Mutating a nanobody against an Actinomycetes polyketide cyclase

The target is a polyketide cyclase from Actinomycetes, or possibly one domain of it.

Target sequence: MPTVRRTVTTTAPPTRVLPYLLDFENAVEWDAGTVTCELLSGDGSPGTVWHNVSKFAGRTVDLDYTLESVADHGFVIVGRNETTTSRDTITVSPDGAGSSVDYTAEFSFTGLGRWLWPVAMPLLSKLGNDTARTLKSALDRL

Starting nanobody, numbered sequentially along the chain: QVQLQESGGGLVQAGGSLRLSCAASGSDLRIKAPGWYRQAPGKQREFVAISFAVVAMYAGSVKGRFTISRDNAKNTVYLQMNSLEPEDTAVYYCNVPRRLVDYWGQGTQVTVSA

In silico complex, binder last:
């Protein structure tokens, strides 16, 4: 099962970083490829759902992201549609006056995707690199 | 635009308690990580507490004495301040982080006398 992991450092402290990332509508600012990300239901606690519309490989991809768990050091959010599951684990640690953010995405695919995902890995890796850059830029503005 | 209105400040003796309230209006969906900051005369505004999801974080100087809570149905966040010390004297500001700019209330004065 394919996994993308990136670590980003930022000048913003964890008390700014973690709430910013948990407000998942903000993904339009930091998540490369995201076109819209809108709250569907919930109050920010586990079980909260956002509808995410992204571009990937020239196509529009929709996922519903459900907040699975949250702690004072990070959270887990799971995106799903009929063919794809993305389990994203975000950890925020102090780094001097700023923060270190570890973003790990674990992907699962159904149908033909379970056979063809190796072909998509270069694109997923590029998306991970692009997201690390936009994430750092967004967090450094906090 | 989100508007924030603080209330509950006042004068209290050391060892006493106060409960601050911050009512938000303008957008319910924008209030996801409300928090409190404070500014004493001649000092920079400093972090006090923030509430996000089911988690709260506190400045070390207030941990164990202050409790942040919220009532999403009333779109209101609270700061329960116990065991107040003269060093807690400040204007307390409600804060809601946003994408480009934070929203701030006008502040409420808390004065703790010896």
């Amino acid at each position: 099962m394919p996994t993308v992991r990136r670590t980003v450092t930022t000048t913003a402290p964890p008390t700014r970083v973690l709430p910013y990332l948990l407000d998942f509508e903000n993904a339009v600012e930091w998540d490369a490829g995201t076109v819209t990300c809108e709250l569907l239901s919930g109050d920010g606690s586990p079980g909260t759902v956002w509808h995410n519309v992204s571009k990937f490989a020239g196509r529009t991809v929709d996922l519903d992201y459900t907040l699975e768990s949250v702690a004072d050091h990070g959270f887990v959010i799971v995106g799903r549609n009929e063919t794809t599951t993305s389990r994203d684990t975000i950890t925020v640690s102090p780094d001097g006056a700023g923060s270190s953010v570890d973003y790990t995405a674990e992907f699962s695919f159904t149908g033909l995707g379970r056979w063809l995902w190796p072909v998509a890995m270069p694109l997923l890796s590029k998306l991970g690199n692009d997201t690390a850059r936009t994430l750092k830029s967004a967090l450094d503005r906090l | 635009q989100v508007q924030l209105q603080e209330s509950g400040g006042g004068l209290v003796q050391a060892g006493g308690s106060l409960r601050l309230s911050c009512a938000a209006s303008g957008s319910d969906l924008r209030i996801k990580a409300p928090g409190w900051y404070r500014q004493a005369p001649g000092k920079q505004r400093e972090f006090v507490a923030i509430s996000f999801a089911v988690v709260a974080m506190y400045a070390g100087s207030v941990k164990g004495r202050f409790t942040i809570s919220r009532d999403n149905a009333k779109n209101t966040v609270y700061l329960q301040m116990n065991s107040l010390e003269p060093e807690d004297t400040a204007v307390y500001y409600c804060n809601v982080p946003r994408r480009l700019v934070d929203y701030w209330g006008q502040g409420t004065q808390v004065t703790v006398s010896a």

All structures and effects on binding here are computed, not measured, and reflect how a structure prediction rates each interface.

Problem: The first variant mutates alanine 33 to phenylalanine in CDR1, with proline 97 to tyrosine and aspartate 102 to glutamate in CDR3. How does it compare with the starting design?

Solution: Predicted binding is far weaker. Originally, Ala33 rests against target Pro19, while Pro97 grazes target Arg16 and Asp102 forms a salt bridge with it. The variant cannot be placed reliably on the target. The new rings may crowd the interface, but no single mutation can be blamed.

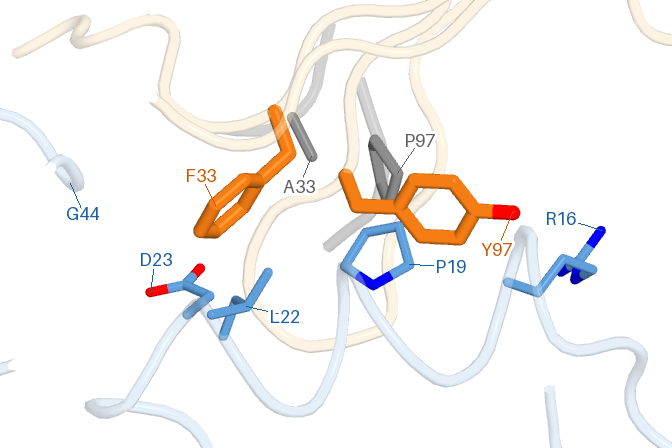
Alanine 33 to phenylalanine and proline 97 to tyrosine near target Arg16 and Pro19, with old side chains gray, new ones orange and target residues blue. Here and below, any dashes link polar atoms that lie close in one sampled model; the text goes by what most predictions agree on, which may be fewer bonds.

Problem: What follows from mutating phenylalanine 52 to tyrosine in CDR2 of the starting design, together with aspartate 102 to glutamate?

Solution: Predicted affinity falls. Phe52 lies against target Leu18, Pro19 and Leu22; Tyr52 trades Pro19 for Val70 and hydrogen bonds to the backbone of target Asp72. Glu102 keeps the salt bridge to target Arg16. These contacts offer no clear reason for the decline.

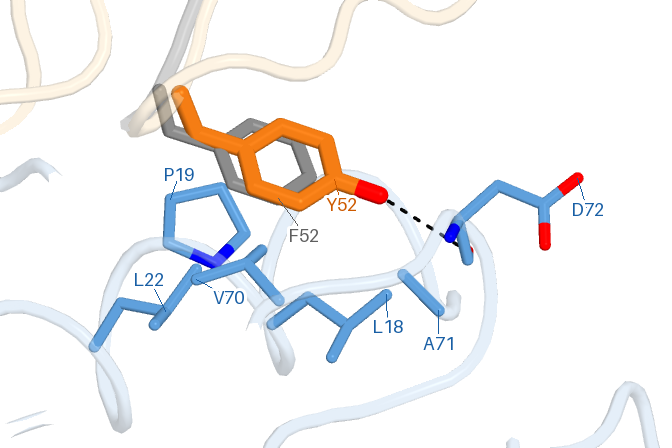
Phenylalanine 52 to tyrosine among target Leu18, Pro19, Leu22, Val70 and Asp72.

Problem: How does the starting design respond to isoleucine 31 to asparagine in CDR1?

Solution: It becomes a much poorer predicted binder. Ile31 has no consistent contact with the target, yet with Asn31 the nanobody's placement becomes uncertain. The contacts leave this unexplained.

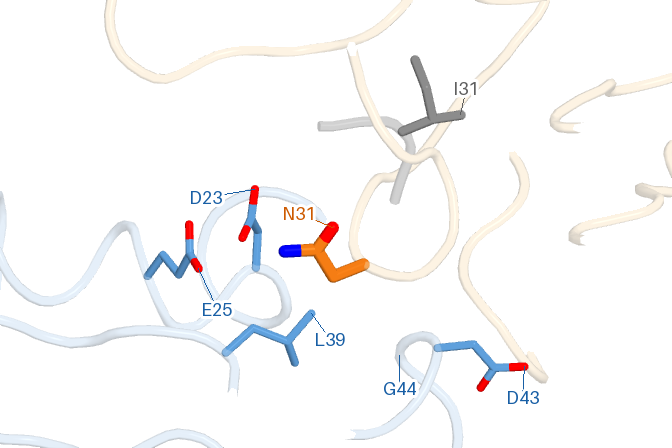
Isoleucine 31 to asparagine, overlaid on the earlier design's pose, near target Asp23, Leu39 and Asp43.

Problem: What happens with phenylalanine 52 to proline and aspartate 102 to arginine?

Solution: The modelled interface deteriorates severely, and the starting design stays the best so far. No dependable binding position emerges. Proline removes the ring that covers target Leu18, Pro19 and Leu22, and arginine replaces the acidic partner of target Arg16 with a positive charge. Either could be responsible.

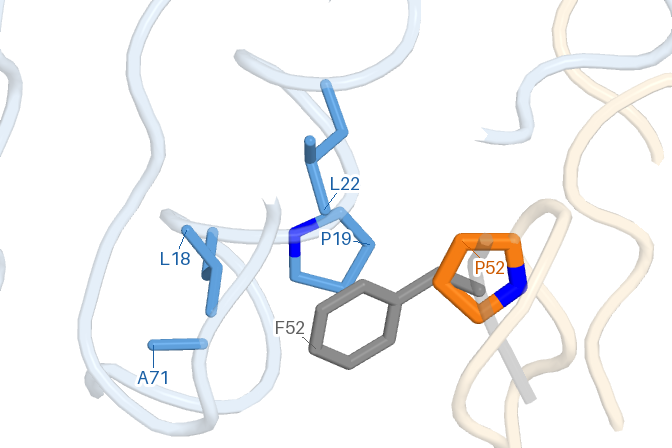
Phenylalanine 52 to proline beside target Leu18, Pro19 and Leu22.

Problem: What is the effect of proline 97 to methionine alone, in CDR3?

Solution: Predicted affinity rises sharply, making this the best design so far. Where Pro97 only brushes target Arg16, Met97 reaches target Tyr20 and Leu142. A long, flexible, nonpolar side chain probably fills hydrophobic space that proline leaves empty. Nearby, binder Leu100 gains contact with target Glu29, while binder Arg99 loses its salt bridge to that residue.

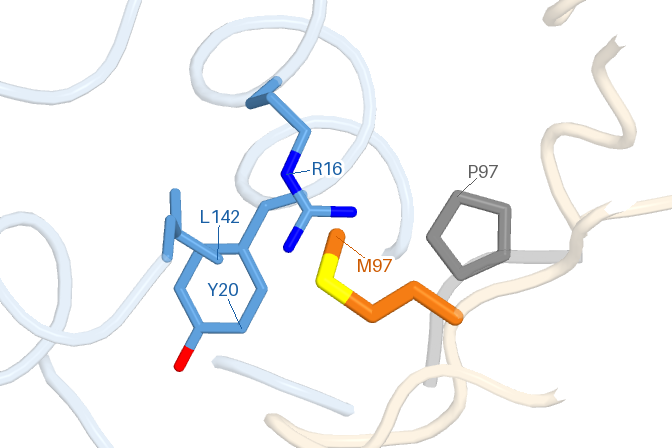
Proline 97 to methionine beside target Arg16, Tyr20 and Leu142.

Problem: With Met97 carried forward, what does aspartate 28 to serine in CDR1 do?

Solution: Predicted binding is essentially unchanged, and the mutation is not kept. Neither side chain makes lasting contact with the target, so this charge seems to matter little.

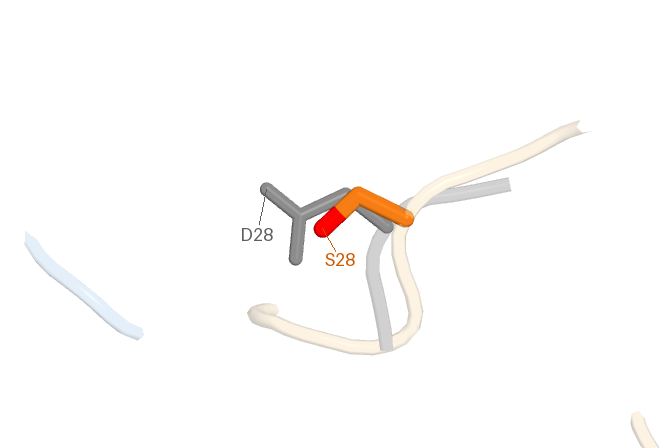
Aspartate 28 to serine, with no target residue close enough to draw.

Problem: How does alanine 53 to glycine in CDR2 affect the best design so far?

Solution: Predicted affinity holds about level, and the variant is set aside. Ala53 sits against target Leu22 and Val70, whereas Gly53 merely skims Leu22, Gly44 and Ser45. Binder Arg99 also loses its hydrogen bond to the backbone of target Glu25. Apparently neither that bond nor the methyl group is essential.

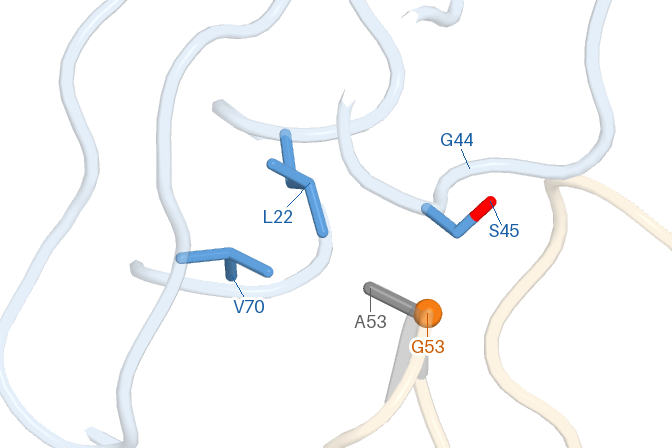
Alanine 53 to glycine near target Leu22, Gly44, Ser45 and Val70.

Problem: A variant combines proline 34 to alanine in CDR1, alanine 53 to glycine in CDR2 and arginine 99 to glycine in CDR3. How does it fare?

Solution: The modelled interface improves, and all three mutations are carried forward. Position 34 has no stable target contact either way, and Gly53 again gives up alanine's packing. Arg99 leans on target Glu29 and bonds to the Glu25 backbone; Gly99 lightly touches target Tyr20, Asn26, Glu29 and Leu142.

Elsewhere, binder Lys32 gains a salt bridge to target Glu25, and binder Val54 and Met57 reach target Val70 and Pro14, respectively. Binder Val55 leaves target Ala71 and Asp72, and Met97 leaves target Leu142. Smaller residues may let the loops settle differently, though the credit cannot be assigned to one mutation.

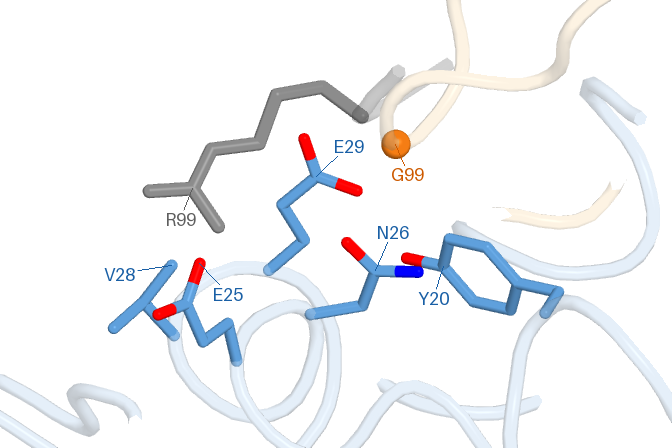
Arginine 99 to glycine near target Tyr20, Glu25, Asn26 and Glu29.

Problem: What comes of mutating leucine 100 to glutamine and aspartate 102 to glycine, both in CDR3?

Solution: The variant is a poorer predicted binder. Gln100 retains leucine's contacts with target Tyr20, Glu29, Ala138, Arg141 and Leu142 and adds a hydrogen bond to the Ala138 backbone. However, Gly102 abandons the salt bridge to target Arg16, and binder Val54 loses target Pro46 and Val70. The cost may lie in the missing charge pair or in placing a polar amide on a largely nonpolar patch.

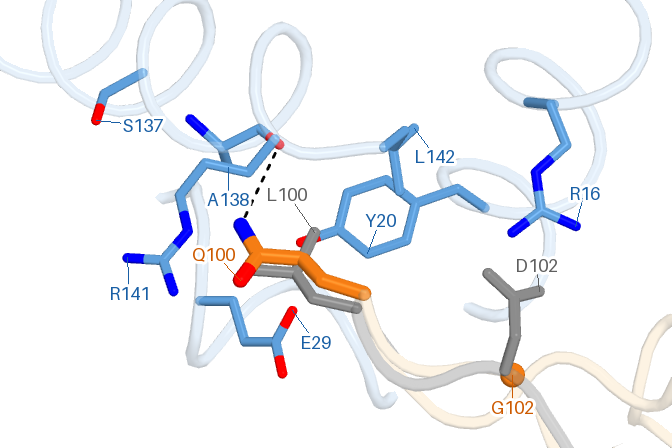
Leucine 100 to glutamine and aspartate 102 to glycine near target Arg16, Tyr20, Glu29 and Ala138.

Problem: Consider isoleucine 50 to threonine in CDR2, with glycine 99 to alanine and aspartate 102 to lysine. What is the result?

Solution: Predicted affinity falls steeply. Lys102 touches target Leu142 but puts a positive charge beside target Arg16, where aspartate forms a salt bridge, and binder Met97 loses contact with that arginine. Thr50 loosens isoleucine's hold on target Pro19, while Ala99 meets target Glu29 and bonds through its backbone to Asn26. Repulsion is a plausible cause, though it is not tested alone.

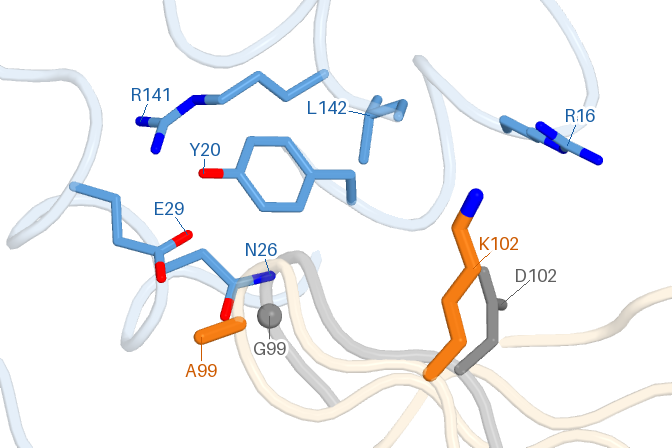
Glycine 99 to alanine and aspartate 102 to lysine near target Arg16, Asn26, Glu29 and Leu142.

Problem: What does alanine 33 to lysine, in CDR1, do by itself?

Solution: Predicted binding becomes much weaker. Ala33 just grazes target Pro19; Lys33 presses against it and brings a like charge near target Arg16. Binder Ile31 gains contacts with target Asp23, Gly44 and Trp50, but binder Lys32, Ile50 and Val54 lose target Glu25, Pro19 and Pro46, respectively. Lysine's bulk, its charge or both probably shift the nanobody.

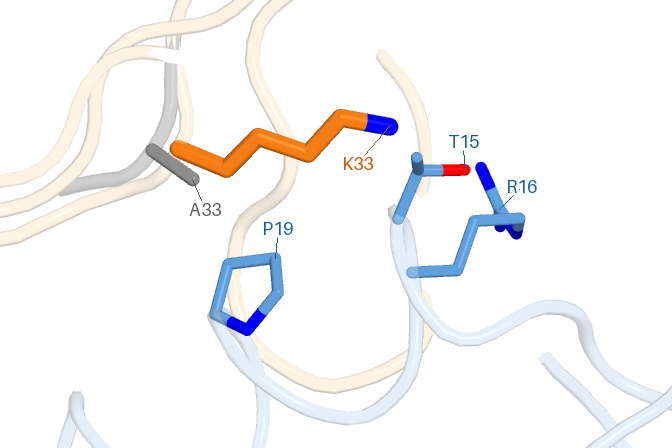
Alanine 33 to lysine beside target Thr15, Arg16 and Pro19.

Problem: How does the best design so far respond to isoleucine 31 to asparagine together with phenylalanine 52 to tyrosine?

Solution: It becomes a better predicted binder, and both mutations are kept. In this background Ile31 touches target Leu39 and Asp43, and Asn31 retains Leu39. Tyr52 preserves phenylalanine's contact with target Leu22 and extends to Asp23 and Gly44, a polar edge that may suit its hydroxyl. Both mutations appear in earlier, poorer variants, so their effects seem to depend on the surrounding sequence.

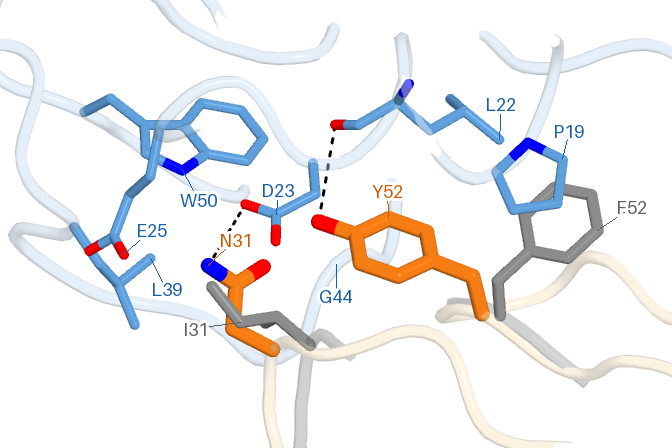
Phenylalanine 52 to tyrosine and isoleucine 31 to asparagine near target Leu22, Asp23, Leu39 and Gly44.

Problem: What happens when CDR3 takes methionine 97 to glutamine and glycine 99 to glutamine?

Solution: The modelled interface deteriorates. Met97 nestles against target Arg16 and Tyr20, whereas Gln97 only brushes Arg16 and Leu142. Gln99 contacts target Glu29 but lacks glycine's backbone hydrogen bond to target Asn26. Either the lost nonpolar packing or the lost bond could account for this.

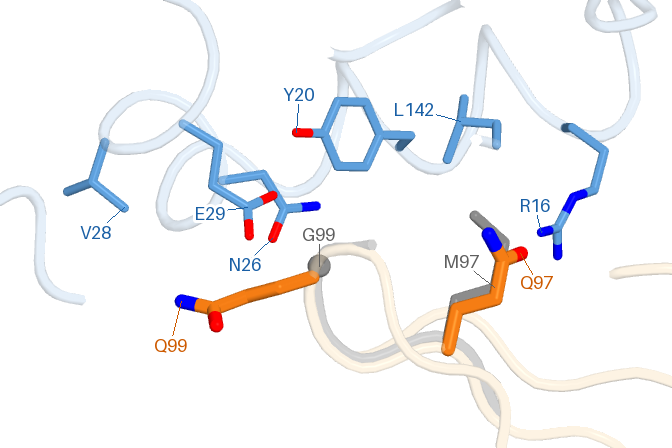
Glycine 99 to glutamine and methionine 97 to glutamine near target Arg16, Tyr20, Asn26 and Glu29.

Problem: How does arginine 30 to histidine in CDR1 fare alongside isoleucine 50 to threonine?

Solution: Predicted binding stays about the same, and neither mutation is adopted. His30 keeps arginine's contact with target Asp43 and adds Leu39. Thr50 only skims target Thr15 and Pro19, where Ile50 sits firmly on Pro19. Both positions appear tolerant, unless their effects cancel.

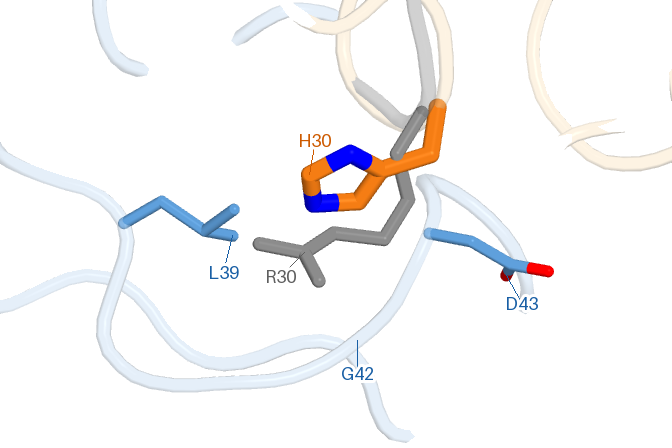
Arginine 30 to histidine near target Leu39, Gly42 and Asp43.

Problem: What is the effect of methionine 97 to isoleucine alone?

Solution: Predicted affinity falls. Methionine's packing against target Arg16 and Tyr20 dwindles to a faint touch on Arg16. Hydrophobicity alone seems insufficient, since the shorter, branched isoleucine probably lacks the necessary reach.

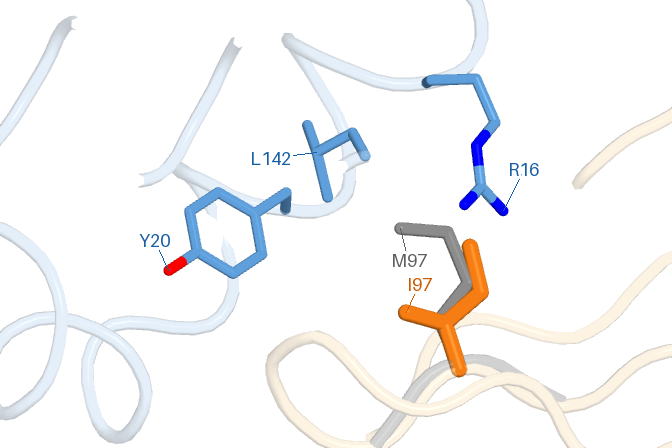
Methionine 97 to isoleucine beside target Arg16, Tyr20 and Leu142.

Problem: A variant joins valine 55 to tryptophan in CDR2 with methionine 97 to alanine and glycine 99 to aspartate. How does it compare?

Solution: It is a far poorer predicted binder. Trp55 expands valine's contact with target Leu22 to Leu18, Pro19, Val70 and Asp72, and hydrogen bonds to the Asp72 backbone. Yet binder Val54 loses target Val70, and binder Met57 loses target Pro14 and Leu18. Ala97 no longer reaches target Arg16 or Tyr20, and Asp99 exchanges the bond to target Asn26 for a like charge near Glu29. These losses probably outweigh anything the ring adds.

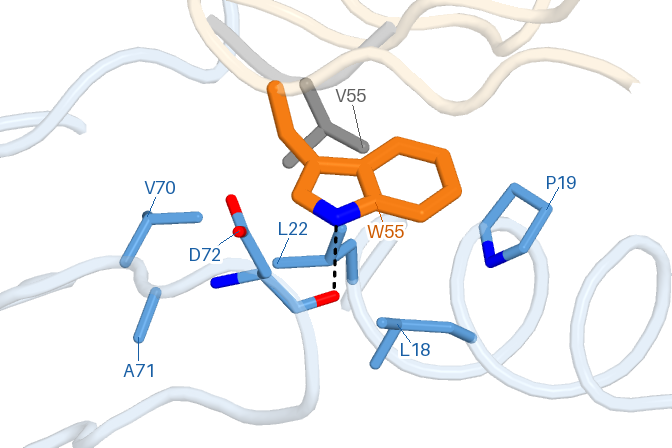
Valine 55 to tryptophan among target Leu18, Pro19, Leu22, Val70 and Asp72.

The best design overall carries isoleucine 31 to asparagine, proline 34 to alanine, phenylalanine 52 to tyrosine, alanine 53 to glycine, proline 97 to methionine and arginine 99 to glycine. Its interface is modelled with confidence, and its predicted binding is far stronger than that of the starting design.

Final sequence: QVQLQESGGGLVQAGGSLRLSCAASGSDLRNKAAGWYRQAPGKQREFVAISYGVVAMYAGSVKGRFTISRDNAKNTVYLQMNSLEPEDTAVYYCNVMRGLVDYWGQGTQVTVSA

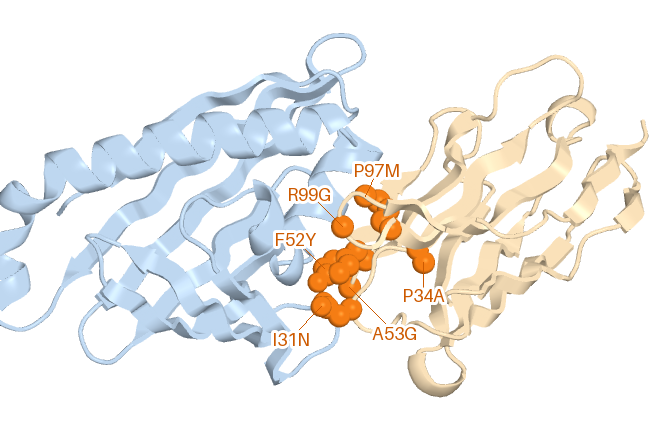
The final complex, with the target pale blue, the nanobody pale orange and side chains that differ from the start as orange spheres.

Against this target, the predictions favor a long, flexible, nonpolar side chain at binder position 97, facing target Arg16 and Tyr20; methionine here is the only mutation shown to help by itself. Around it, the favored design has Leu100 on target Tyr20, Ala138 and Leu142, and a small Gly99 whose backbone bonds to target Asn26. Its charges are complementary, with an acid at 102 for target Arg16 and Lys32 for target Asp23 and Glu25. In CDR2, aromatic Tyr52 and nonpolar Ile50, Val55 and Met57 cover the target helix from Pro14 to Leu22, while Val54 reaches target Pro46 and Val70.

The predictions disfavor variants with bulk at binder position 33, proline at 52, a short or polar residue at 97, positive charge near target Arg16 or negative charge near target Glu29, although several of these lessons rest on combined mutations. They favor preserving the existing packing and charge pairs over adding a hydrogen bond or a larger ring at their expense.